# Tuning a minibinder against a BFN domain

How do you grip a surface where greasy side chains sit among charged ones? This site, on a BFN domain-containing protein from Planctomycetota, combines both with an exposed strand edge. A binder has to cover nonpolar surface while replacing the hydrogen bonds that polar groups made with water. All structures and binding outcomes here were computed, and none was measured.

Target sequence: MSVQVELSRIYIREMSDIQIIELTELEGDRRFPIVIGLPEAFAIERRLKGIDIARPQTHDLLSSILTTLGGRFERIEINDLQSGTFFAALVITHDEQEIRIDSRPSDAIALGVANNVPIFVSDHVIEEASADDSLLGTMDDEGVGDPFVENDDFETGE

Starting binder, 92 residues: EEEIEEFFGEEDGHGELFQALLFIIAAAAEGGVRVYYFGDEEEEEEEEEEEEEEIYRIFQLVLRQLRKQYGNFSEEQRELIRRALRIIRENQ

A model of the two together, with the target as the first chain:
């Protein structure tokens, strides 16, 4: 089972090697971040702002190859989270068949933004990525010390 | 911060989470982040409008993911998390 999310924010700091996007559940309050590279961040930013470029960049070229060959973007599926790495598939229809192409979420989203491609996240992924444990609530008020280990129970290195 | 990037290489799945921490630390300490909002353009007035609030927001999201995997991190990685918390607290 999966839920639909949308790209809700992109955080760009050009002095940093990586950038961050935030995905938010369309019919709920769950949110989670994904790390992306600067090229993917710029591709997303330019497409959202409608900035025309003189020559196609990589994501523009990939989109053109797909559509020229008769494929159509259907959806993005973020279907796994392993050790902090998200896995995605770009789902395409070609000749009335669905084809799943393995992708980083960053590349899939960069391609999908220009075509209003819906994004889906498997339930187990969004539950893992967006856990709302009350333990983190202490950061807002008392945010000192270790957010996960405030007691002696887990500090065994001494 | 260069030691952190070398430590977390992209081959390591945990590297992305710690790269996000590097982003957050740098943004909190030095600024220079811009944020684009999607999907709620009609109600921008009620969104986070200040850079500090946006950094804190994304820090909370990253921390939730890190918490799920905290037991799998090295002591050096855990120390980075503690340092990020301190820096963000001091710069709010």
């Amino acid at each position: 089972m999966s839920v639909q999310v949308e790209l809700s924010r992109i955080y760009i700091r050009e002095m940093s090697d990586i950038q961050i996007i935030e995905l938010t559940e369309l019919e709920g309050d769950r949110r989670f971040p994904i790390v992306i590279g600067l090229p993917e961040a710029f591709a997303i930013e330019r497409r959202l702002k409608g900035i025309d470029i003189a020559r196609p960049q990589t994501h523009d070229l990939l989109s053109s190859i797909l559509t020229t060959l008769g494929g159509r973007f259907e959806r993005i599926e973020i279907n796994d989270l392993q050790s902090g790495t998200f896995f995605a598939a770009l789902v395409i229809t070609h000749d009335e068949q669905e084809i799943r192409i393995d992708s980083r979420p960053s590349d899939a989203i960069a391609l999908g933004v220009a075509n209003n491609v819906p994004i889906f996240v498997s339930d187990h992924v969004i539950e893992e990525a967006s856990a709302d444990d009350s333990l983190l609530g202490t950061m807002d008020d008392e945010g000192v010390g270790d957010p996960f280990v405030e007691n002696d129970d887990f500090e065994t290195g001494e | 911060e260069e030691e952190i990037e070398e430590f977390f290489g992209e081959e390591d799945g945990h590297g992305e989470l710690f790269q996000a921490l590097l982003f957050i630390i740098a943004a909190a300490a030095e600024g220079g982040v811009r944020v684009y909002y999607f999907g709620d353009e009609e109600e921008e007035e009620e969104e986070e409008e200040e850079e500090e609030e946006e950094i804190y927001r994304i820090f909370q999201l990253v921390l939730r993911q890190l918490r799920k995997q905290y037991g799998n991190f090295s002591e050096e990685q855990r120390e980075l998390i503690r340092r990020a918390l301190r820096i963000i607290r001091e710069n709010q």

In the starting model, a binder strand paired with the target's edge from Ser8 to Ile12, while helices covered the neighboring surface. Each variant was built on the best design so far, called the reference, and compared with it. All mutations were in the binder.

## 1. Arg34 to Lys, Gln60 to Glu

Arg34, on the binder strand, lay against target Ile12 and formed salt bridges with Glu14 and Glu45. Helical Gln60 hydrogen-bonded to target Asp140. The modelled interaction got weaker, and the reference stayed.

Lys34 kept only its backbone pairing with Ile12, while Glu60 paired with target Arg31. Lysine's shorter reach may have mattered, though neither mutation was tried alone.

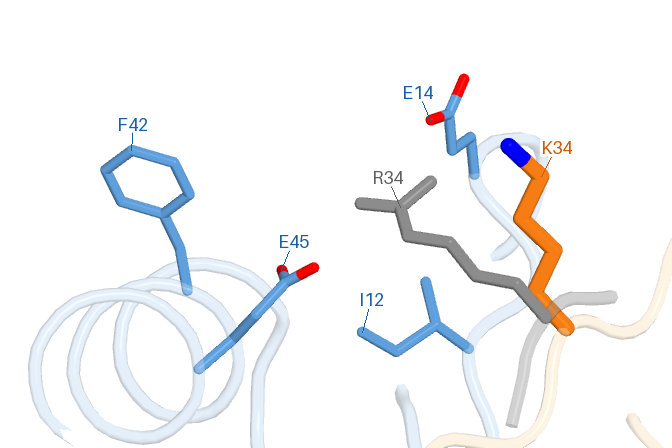
Arg34 to Lys, with the old side chain gray, the new one orange, and target Ile12, Glu14, Phe42 and Glu45 blue. These views use one predicted model apiece and draw its polar contacts as dashes; some don't hold up in repeat predictions, and the text doesn't count them.

## 2. Gly13 to Pro, Phe23 to Lys, Gln69 to Ser

Phe23, in the second helix, nestled among target residues including Tyr11, Ile12, Ile18 and Ile20. Gly13 grazed the target's Ser83 loop, and Gln69 rested on it. These mutations were predicted to destabilize the complex greatly and were dropped.

No reliable pose emerged. Burying lysine's charge is a plausible cause, as is putting proline in a helix.

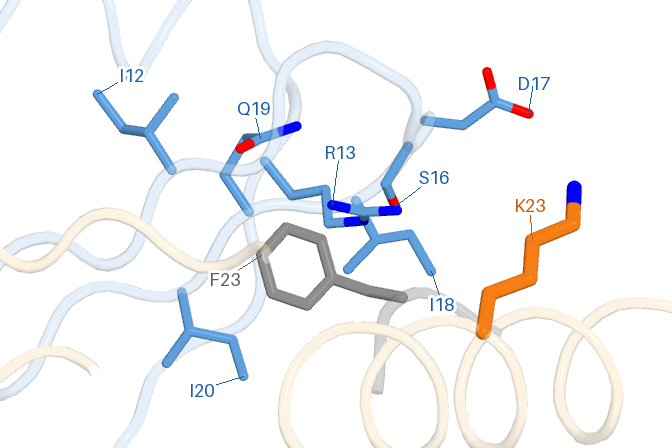
Phe23 to Lys beside target Ile12, Arg13, Ile18 and Ile20.

## 3. Tyr56 to Phe, Arg57 to Glu, Ile58 to Tyr

Along the third helix, Tyr56 hydrogen-bonded to target Asp140, Arg57 paired with target Glu22, and Ile58 contacted target Tyr11, Ile20 and Pro33. The modelled interaction became far weaker, so the reference stood.

The binder could not be placed confidently. Crowding by the larger Tyr58 is one guess.

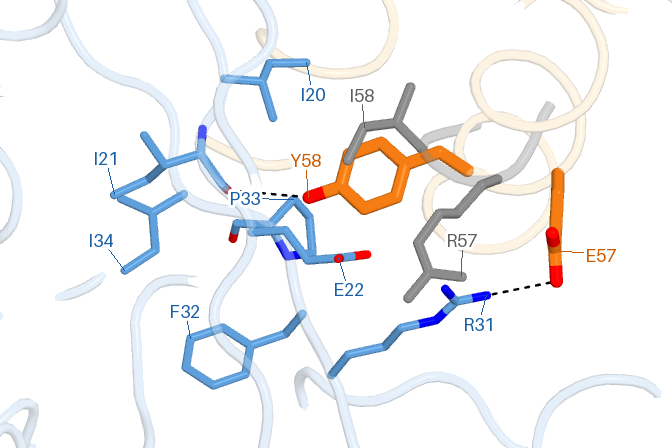
Ile58 to Tyr and Arg57 to Glu near target Ile20, Glu22, Arg31 and Pro33.

## 4. His14 to Asn, Glu54 to Arg, Arg67 to Gln

Among these helical residues, Glu54 bridged to target Arg9 and hydrogen-bonded to Tyr11, His14 brushed target Ser83, and Arg67 leaned on target Phe148. Predicted stability hardly changed, and the reference was retained.

The binder shifted. Gln67 still met Phe148, but Asn14 and Arg54 had no lasting partners, suggesting that the salt bridge was dispensable.

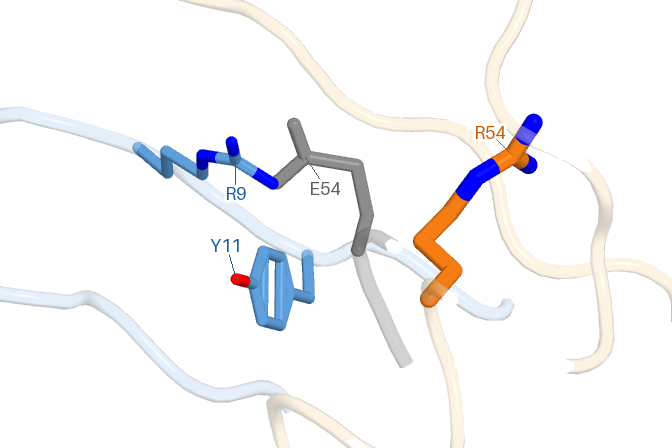
Glu54 to Arg with target Arg9 and Tyr11.

## 5. Ala20 to Val, Tyr36 to Phe, Val62 to Ala

Strand residue Tyr36 hydrogen-bonded to target Glu45. In the helices, Ala20 skimmed target Ile18, Ile20 and Val35, and Val62 touched target Pro33. The set was predicted to destabilize the complex and was discarded.

Phe36 preserved its packing and backbone pairing but lacked the hydroxyl for Glu45. The binder also moved, loosening its loop from target Arg13. Either loss could have contributed.

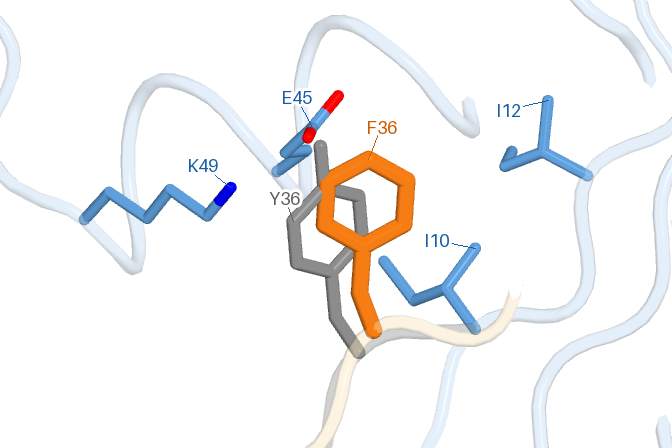
Tyr36 to Phe among target Ile10, Ile12, Glu45 and Lys49.

## 6. Phe23 to Leu, Arg34 to Asn, Arg89 to Leu

Phe23 occupied the patch around target Ile20, Arg34 bridged target Glu14 and Glu45, and Arg89, in the last helix, just reached target Gly143 and Val144. A much weaker modelled interaction left the reference in place.

There was no trustworthy pose to inspect. Shortening two well-connected side chains probably removed too much support.

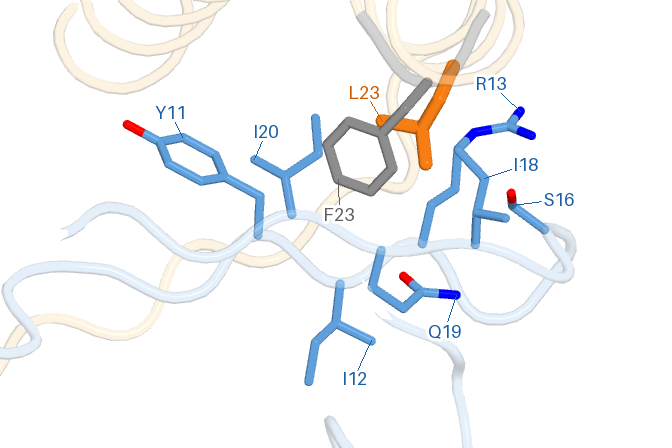
Phe23 to Leu beside target Tyr11, Ile12, Ile18 and Ile20.

## 7. Phe38 to Tyr, Lys68 to Asp

Strand residue Phe38 covered target Leu7 through Ile10 and Leu48, while helical Lys68 lay against target Glu128. The modelled interaction weakened, and neither mutation was kept.

Tyr38 lost touch with target Arg9 and Ile10, and Asp68 scarcely reached Glu128. A hydroxyl near leucines, or one acid near another, may have been unfavorable.

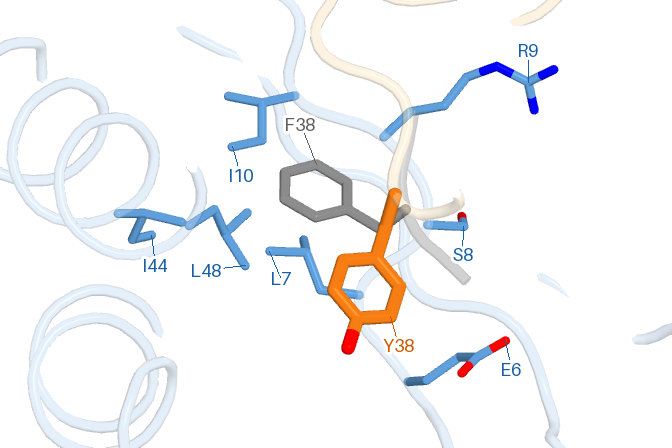
Phe38 to Tyr with target Leu7, Ile10 and Leu48.

## 8. Tyr70 to Arg, Leu85 to Arg

Loop residue Tyr70 rested on target Phe148, and Leu85, in the last helix, brushed target Val144, Gly145 and Pro147. The pair was predicted to stabilize the complex, making this the new reference.

Arg70 had no persistent partner, and Arg85 only grazed the target's tail, including Asp140. These contacts do not explain the gain, although general attraction to that acidic tail might.

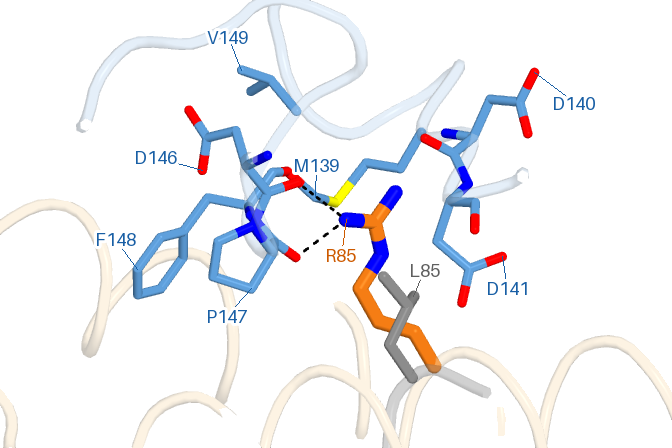
Leu85 to Arg near target Asp140, Pro147, Phe148 and Val149.

## 9. Gly39 to Arg, Arg78 to Lys

Gly39, just past the strand, had no regular partner, and helical Arg78 lightly touched target Pro147. The modelled interaction stayed about as strong, so variant 8 remained the reference.

Neither new side chain engaged the target consistently, as might be expected at the rim of an interface.

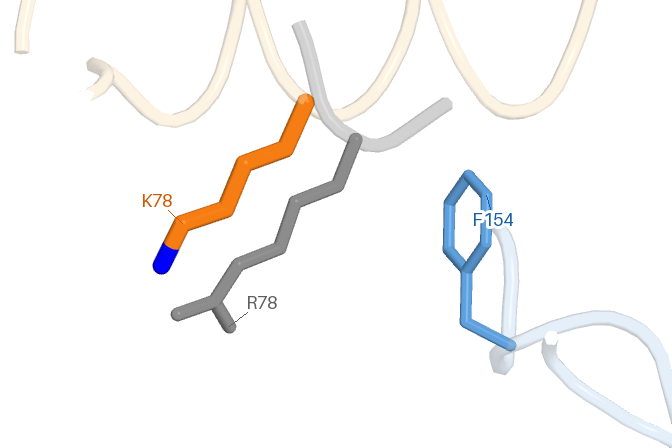
Arg78 to Lys with target Phe154.

## 10. Ala20 to Gln, Gly39 to Arg, Arg67 to Met

Ala20 sat close to target Ile18 and Ile20, Gly39 was unengaged, and Arg67 contacted target Phe148. Strong destabilization of the complex was predicted, and the variant was set aside.

In a shifted pose, Gln20 hydrogen-bonded to target Asp17 and Ile18, Arg39 paired with target Glu6, and Met67 met target Pro147. Packing was lost at target Ile12 and Arg13, perhaps because glutamine displaced the helix.

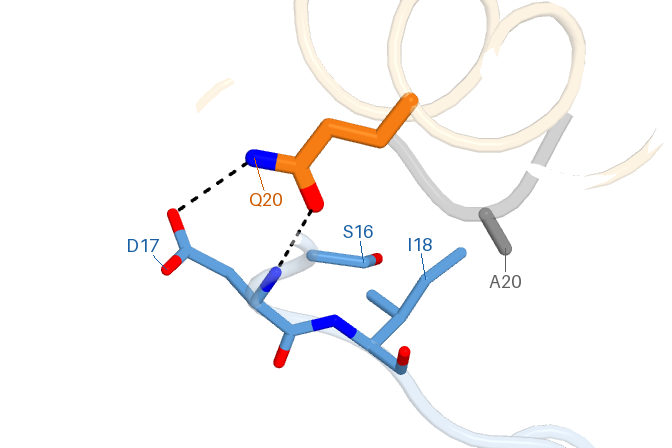
Ala20 to Gln near target Ser16, Asp17 and Ile18, with the old binder overlaid on the new pose.

## 11. Gly31 to Trp, Arg64 to Lys

The loop backbone at Gly31 hydrogen-bonded to target Arg13, and helical Arg64 lay against target Ala131 and Leu136. The modelled interaction got much weaker, and the reference held.

Lys64 found target backbone at Glu128 and Ala131, but the binder moved. Target Arg13 lost both the loop hydrogen bond and its salt bridge to binder Glu30. Tryptophan may have distorted a turn suited to glycine.

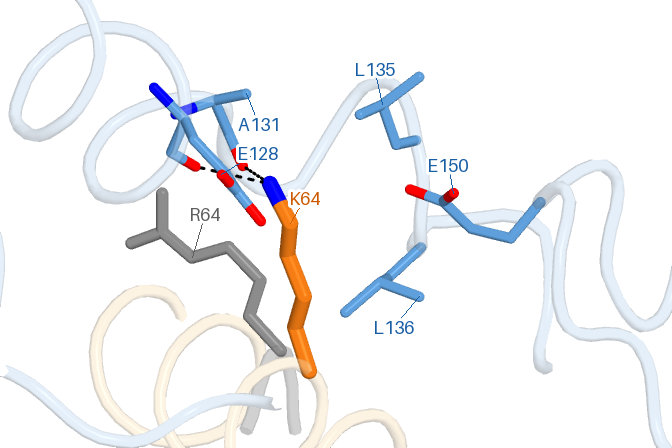
Arg64 to Lys near target Glu128, Ala131 and Leu136, with the old binder overlaid on the new pose.

## 12. Arg57 to Lys, Gln60 to Met

Arg57 paired with target Glu22 while lying against the like-charged Arg9 and Arg31. Gln60 grazed target Leu136. Together the mutations were predicted to destabilize the complex severely, and both were dropped.

Lys57 remained near Arg9 without the packing or salt bridge, and Met60 found no steady partner. Repulsion left without compensation is a possible explanation.

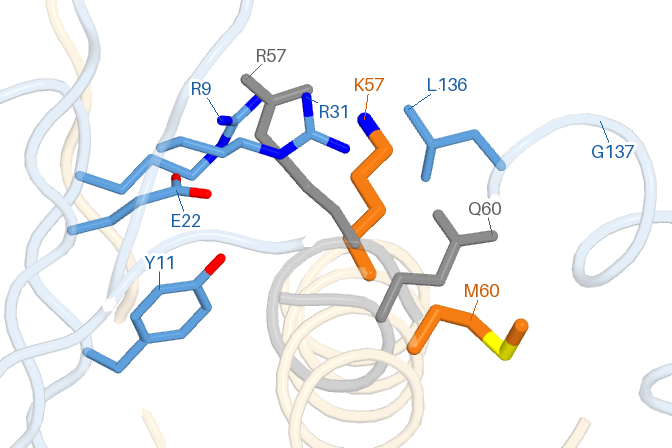
Arg57 to Lys and Gln60 to Met with target Arg9, Glu22, Arg31 and Leu136.

## 13. Gly13 to Tyr, Phe38 to Leu, Gln65 to Ile

Gly13 skimmed target Ser83 and Gly84, Phe38 covered target Leu7 through Ile10 and Leu48, and helical Gln65 touched target Pro33 and Ala129. The modelled interaction got stronger, and all three mutations entered the reference.

Ile65 additionally reached target Ala131, and Tyr13 made only glancing contacts. Leu38 retained Leu7, Leu48 and backbone pairing with target Ser8. It shed the same contacts as Tyr38 had, so that loss alone probably did not explain variant 7. Better nonpolar packing by Ile65 is plausible, but its effect was not isolated.

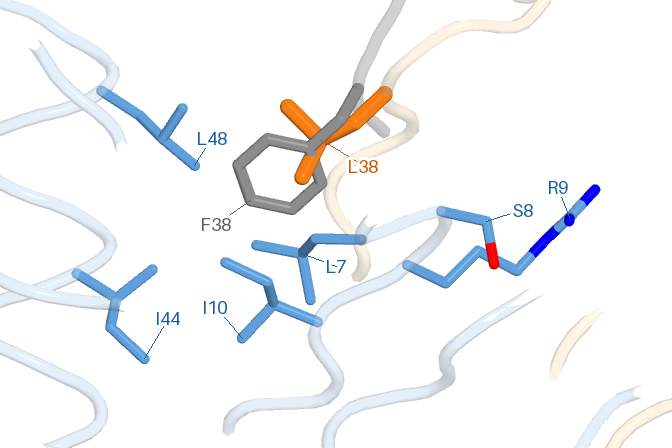
Phe38 to Leu beside target Leu7, Ser8 and Leu48.

## 14. Ala20 to Gln, Gln60 to Glu, Arg67 to Met

Ala20 now sat against target Ile20, Gln60 had no stable contact, and Arg67 brushed target Phe148. The complex was predicted to be far less stable, so variant 13 stayed the reference.

Gln20 hydrogen-bonded to target Ser16, while Glu60 and Met67 reached target Leu136. The binder shifted, pulling its Phe23 away from target Tyr11, Ile12 and Ile18. This again suggested crowding at position 20, although Met67 accompanied Gln20 both times.

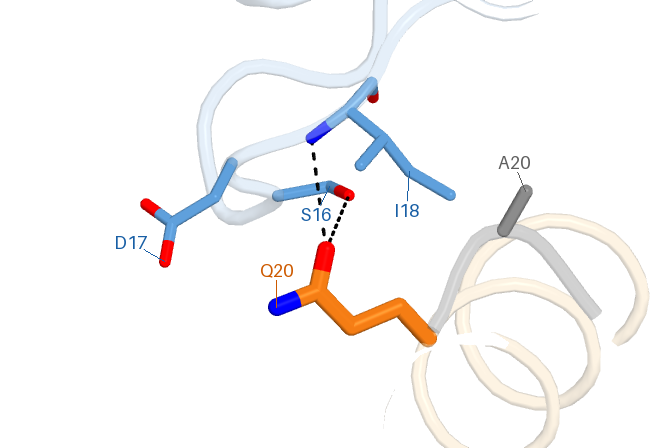
Ala20 to Gln beside target Ser16, Asp17 and Ile18, with the old binder superimposed on the new pose.

## 15. Leu38 to Arg, Arg57 to Asp, Ile58 to Leu

Leu38 contacted target Leu7, Ser8 and Leu48, Arg57 sat among target Arg9, Glu22 and Arg31, and Ile58 touched target Tyr11. The modelled interaction was essentially unchanged, and the variant was not adopted.

Asp57 formed salt bridges with both arginines, and Leu58 added target Ile20. Arg38 kept its backbone pairing but lost Leu48. Gains and losses may have cancelled.

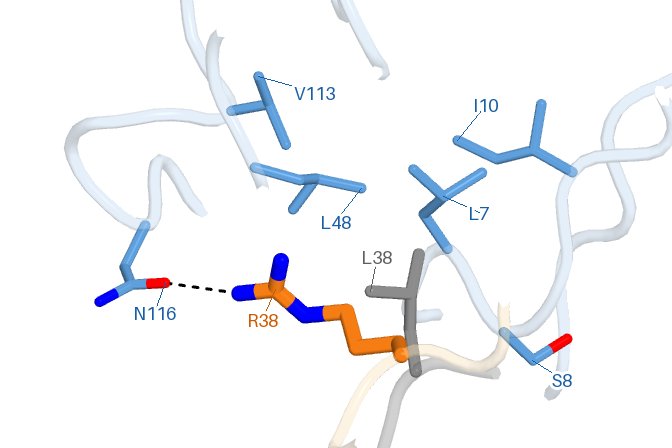
Leu38 to Arg with target Leu7, Ser8 and Leu48.

## 16. Ile58 to Phe, Leu61 to Glu

Ile58 touched target Tyr11, and Leu61, a helical turn away, lay across target Glu22, Arg31, Phe32 and Pro33. The modelled interaction weakened sharply, leaving the reference unchanged.

Phe58 gained target Ile20 and Pro33, but Glu61 made little contact, and binder Val33 and Arg34 lost packing. Placing a charge in leucine's seat near Glu22 was probably costly, though Phe58's bulk may also have mattered.

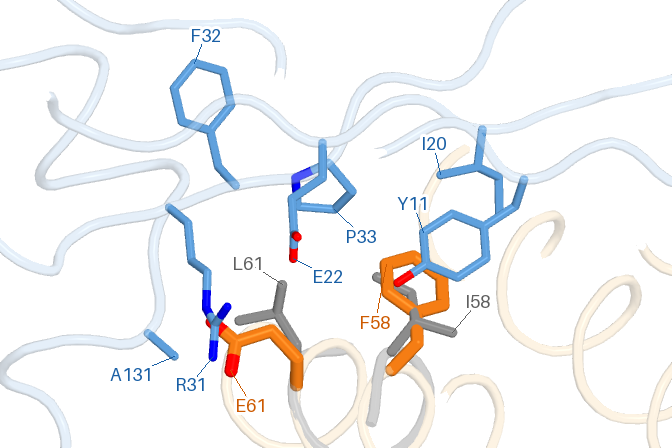
Ile58 to Phe and Leu61 to Glu among target Tyr11, Glu22, Arg31 and Pro33.

## 17. Phe23 to Asn, Gln60 to Lys

Phe23 still filled the patch lined by target Tyr11, Ile12, Ile18 and Ile20, whereas Gln60 lacked a regular partner. The pair was predicted to destabilize the complex greatly and was rejected.

As with the other Phe23 replacements, no dependable pose resulted. A small polar amide presumably could not substitute for the ring.

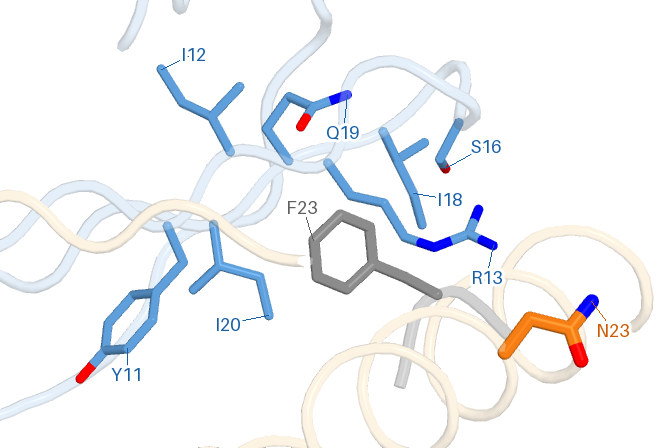
Phe23 to Asn among target Tyr11, Ile12, Ile18 and Ile20.

## 18. Gln19 to Asn, Asp40 to Glu, Arg82 to Ala

Helical Gln19 grazed target Ile18 and Val35, while loop residue Asp40 and helical Arg82 had no lasting contacts. Predicted stability remained about level, and the reference was kept.

Asn19 still brushed Ile18 and the other two stayed unengaged, suggesting that these positions contributed little.

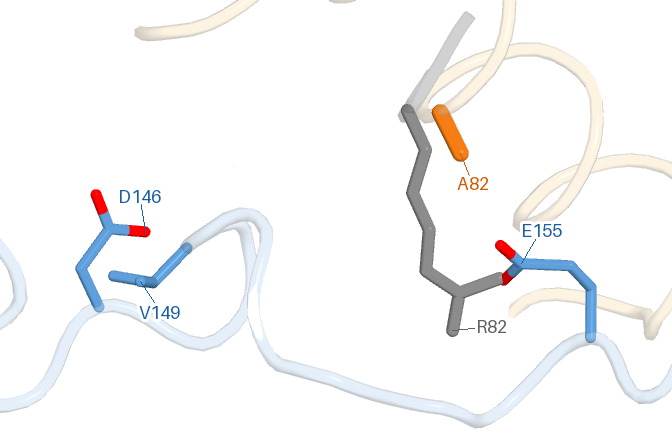
Arg82 to Ala with target Asp146, Val149 and Glu155.

## The resulting design

The best design was variant 13, carrying Gly13 to Tyr, Phe38 to Leu, Gln65 to Ile, Tyr70 to Arg and Leu85 to Arg. Its modelled interaction was far stronger than the starting binder's, and its interface was predicted with confidence.

Final sequence: EEEIEEFFGEEDYHGELFQALLFIIAAAAEGGVRVYYLGDEEEEEEEEEEEEEEIYRIFQLVLRILRKQRGNFSEEQRELIRRARRIIRENQ

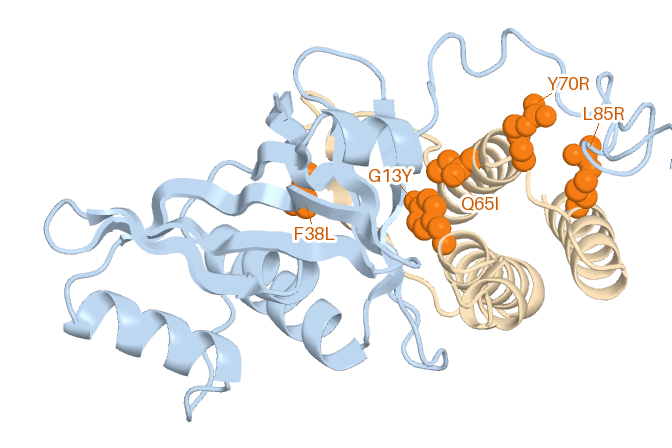
The final complex, with the target pale blue, the binder pale orange, and side chains that differ from the start as orange spheres.

## What this target wants

The predictions favored a binder strand paired through residues 34, 36 and 38 with target Ile12, Ile10 and Ser8. On that strand, they favored Arg34 and Tyr36 facing the target's glutamates, and leucine at 38. On the binder helices, they favored aromatic Phe23, small Ala20, and aliphatic residues at 58, 61 and 65 over the target's Tyr11 and Pro33 region. Binder Glu30 and Gly31 held target Arg13, and arginines at binder positions 70 and 85 were favored as a pair.

Since mutations always came in groups, the warnings are inferences. The predictions argued against replacing binder Phe23, enlarging positions 20 or 31, shortening Arg34, or placing an aromatic at 58 or an acid at 61. Every variant that changed binder Gln60 also fared worse, despite its sparse contacts. New hydrogen bonds did not rescue variants that had slipped from the reference's packing.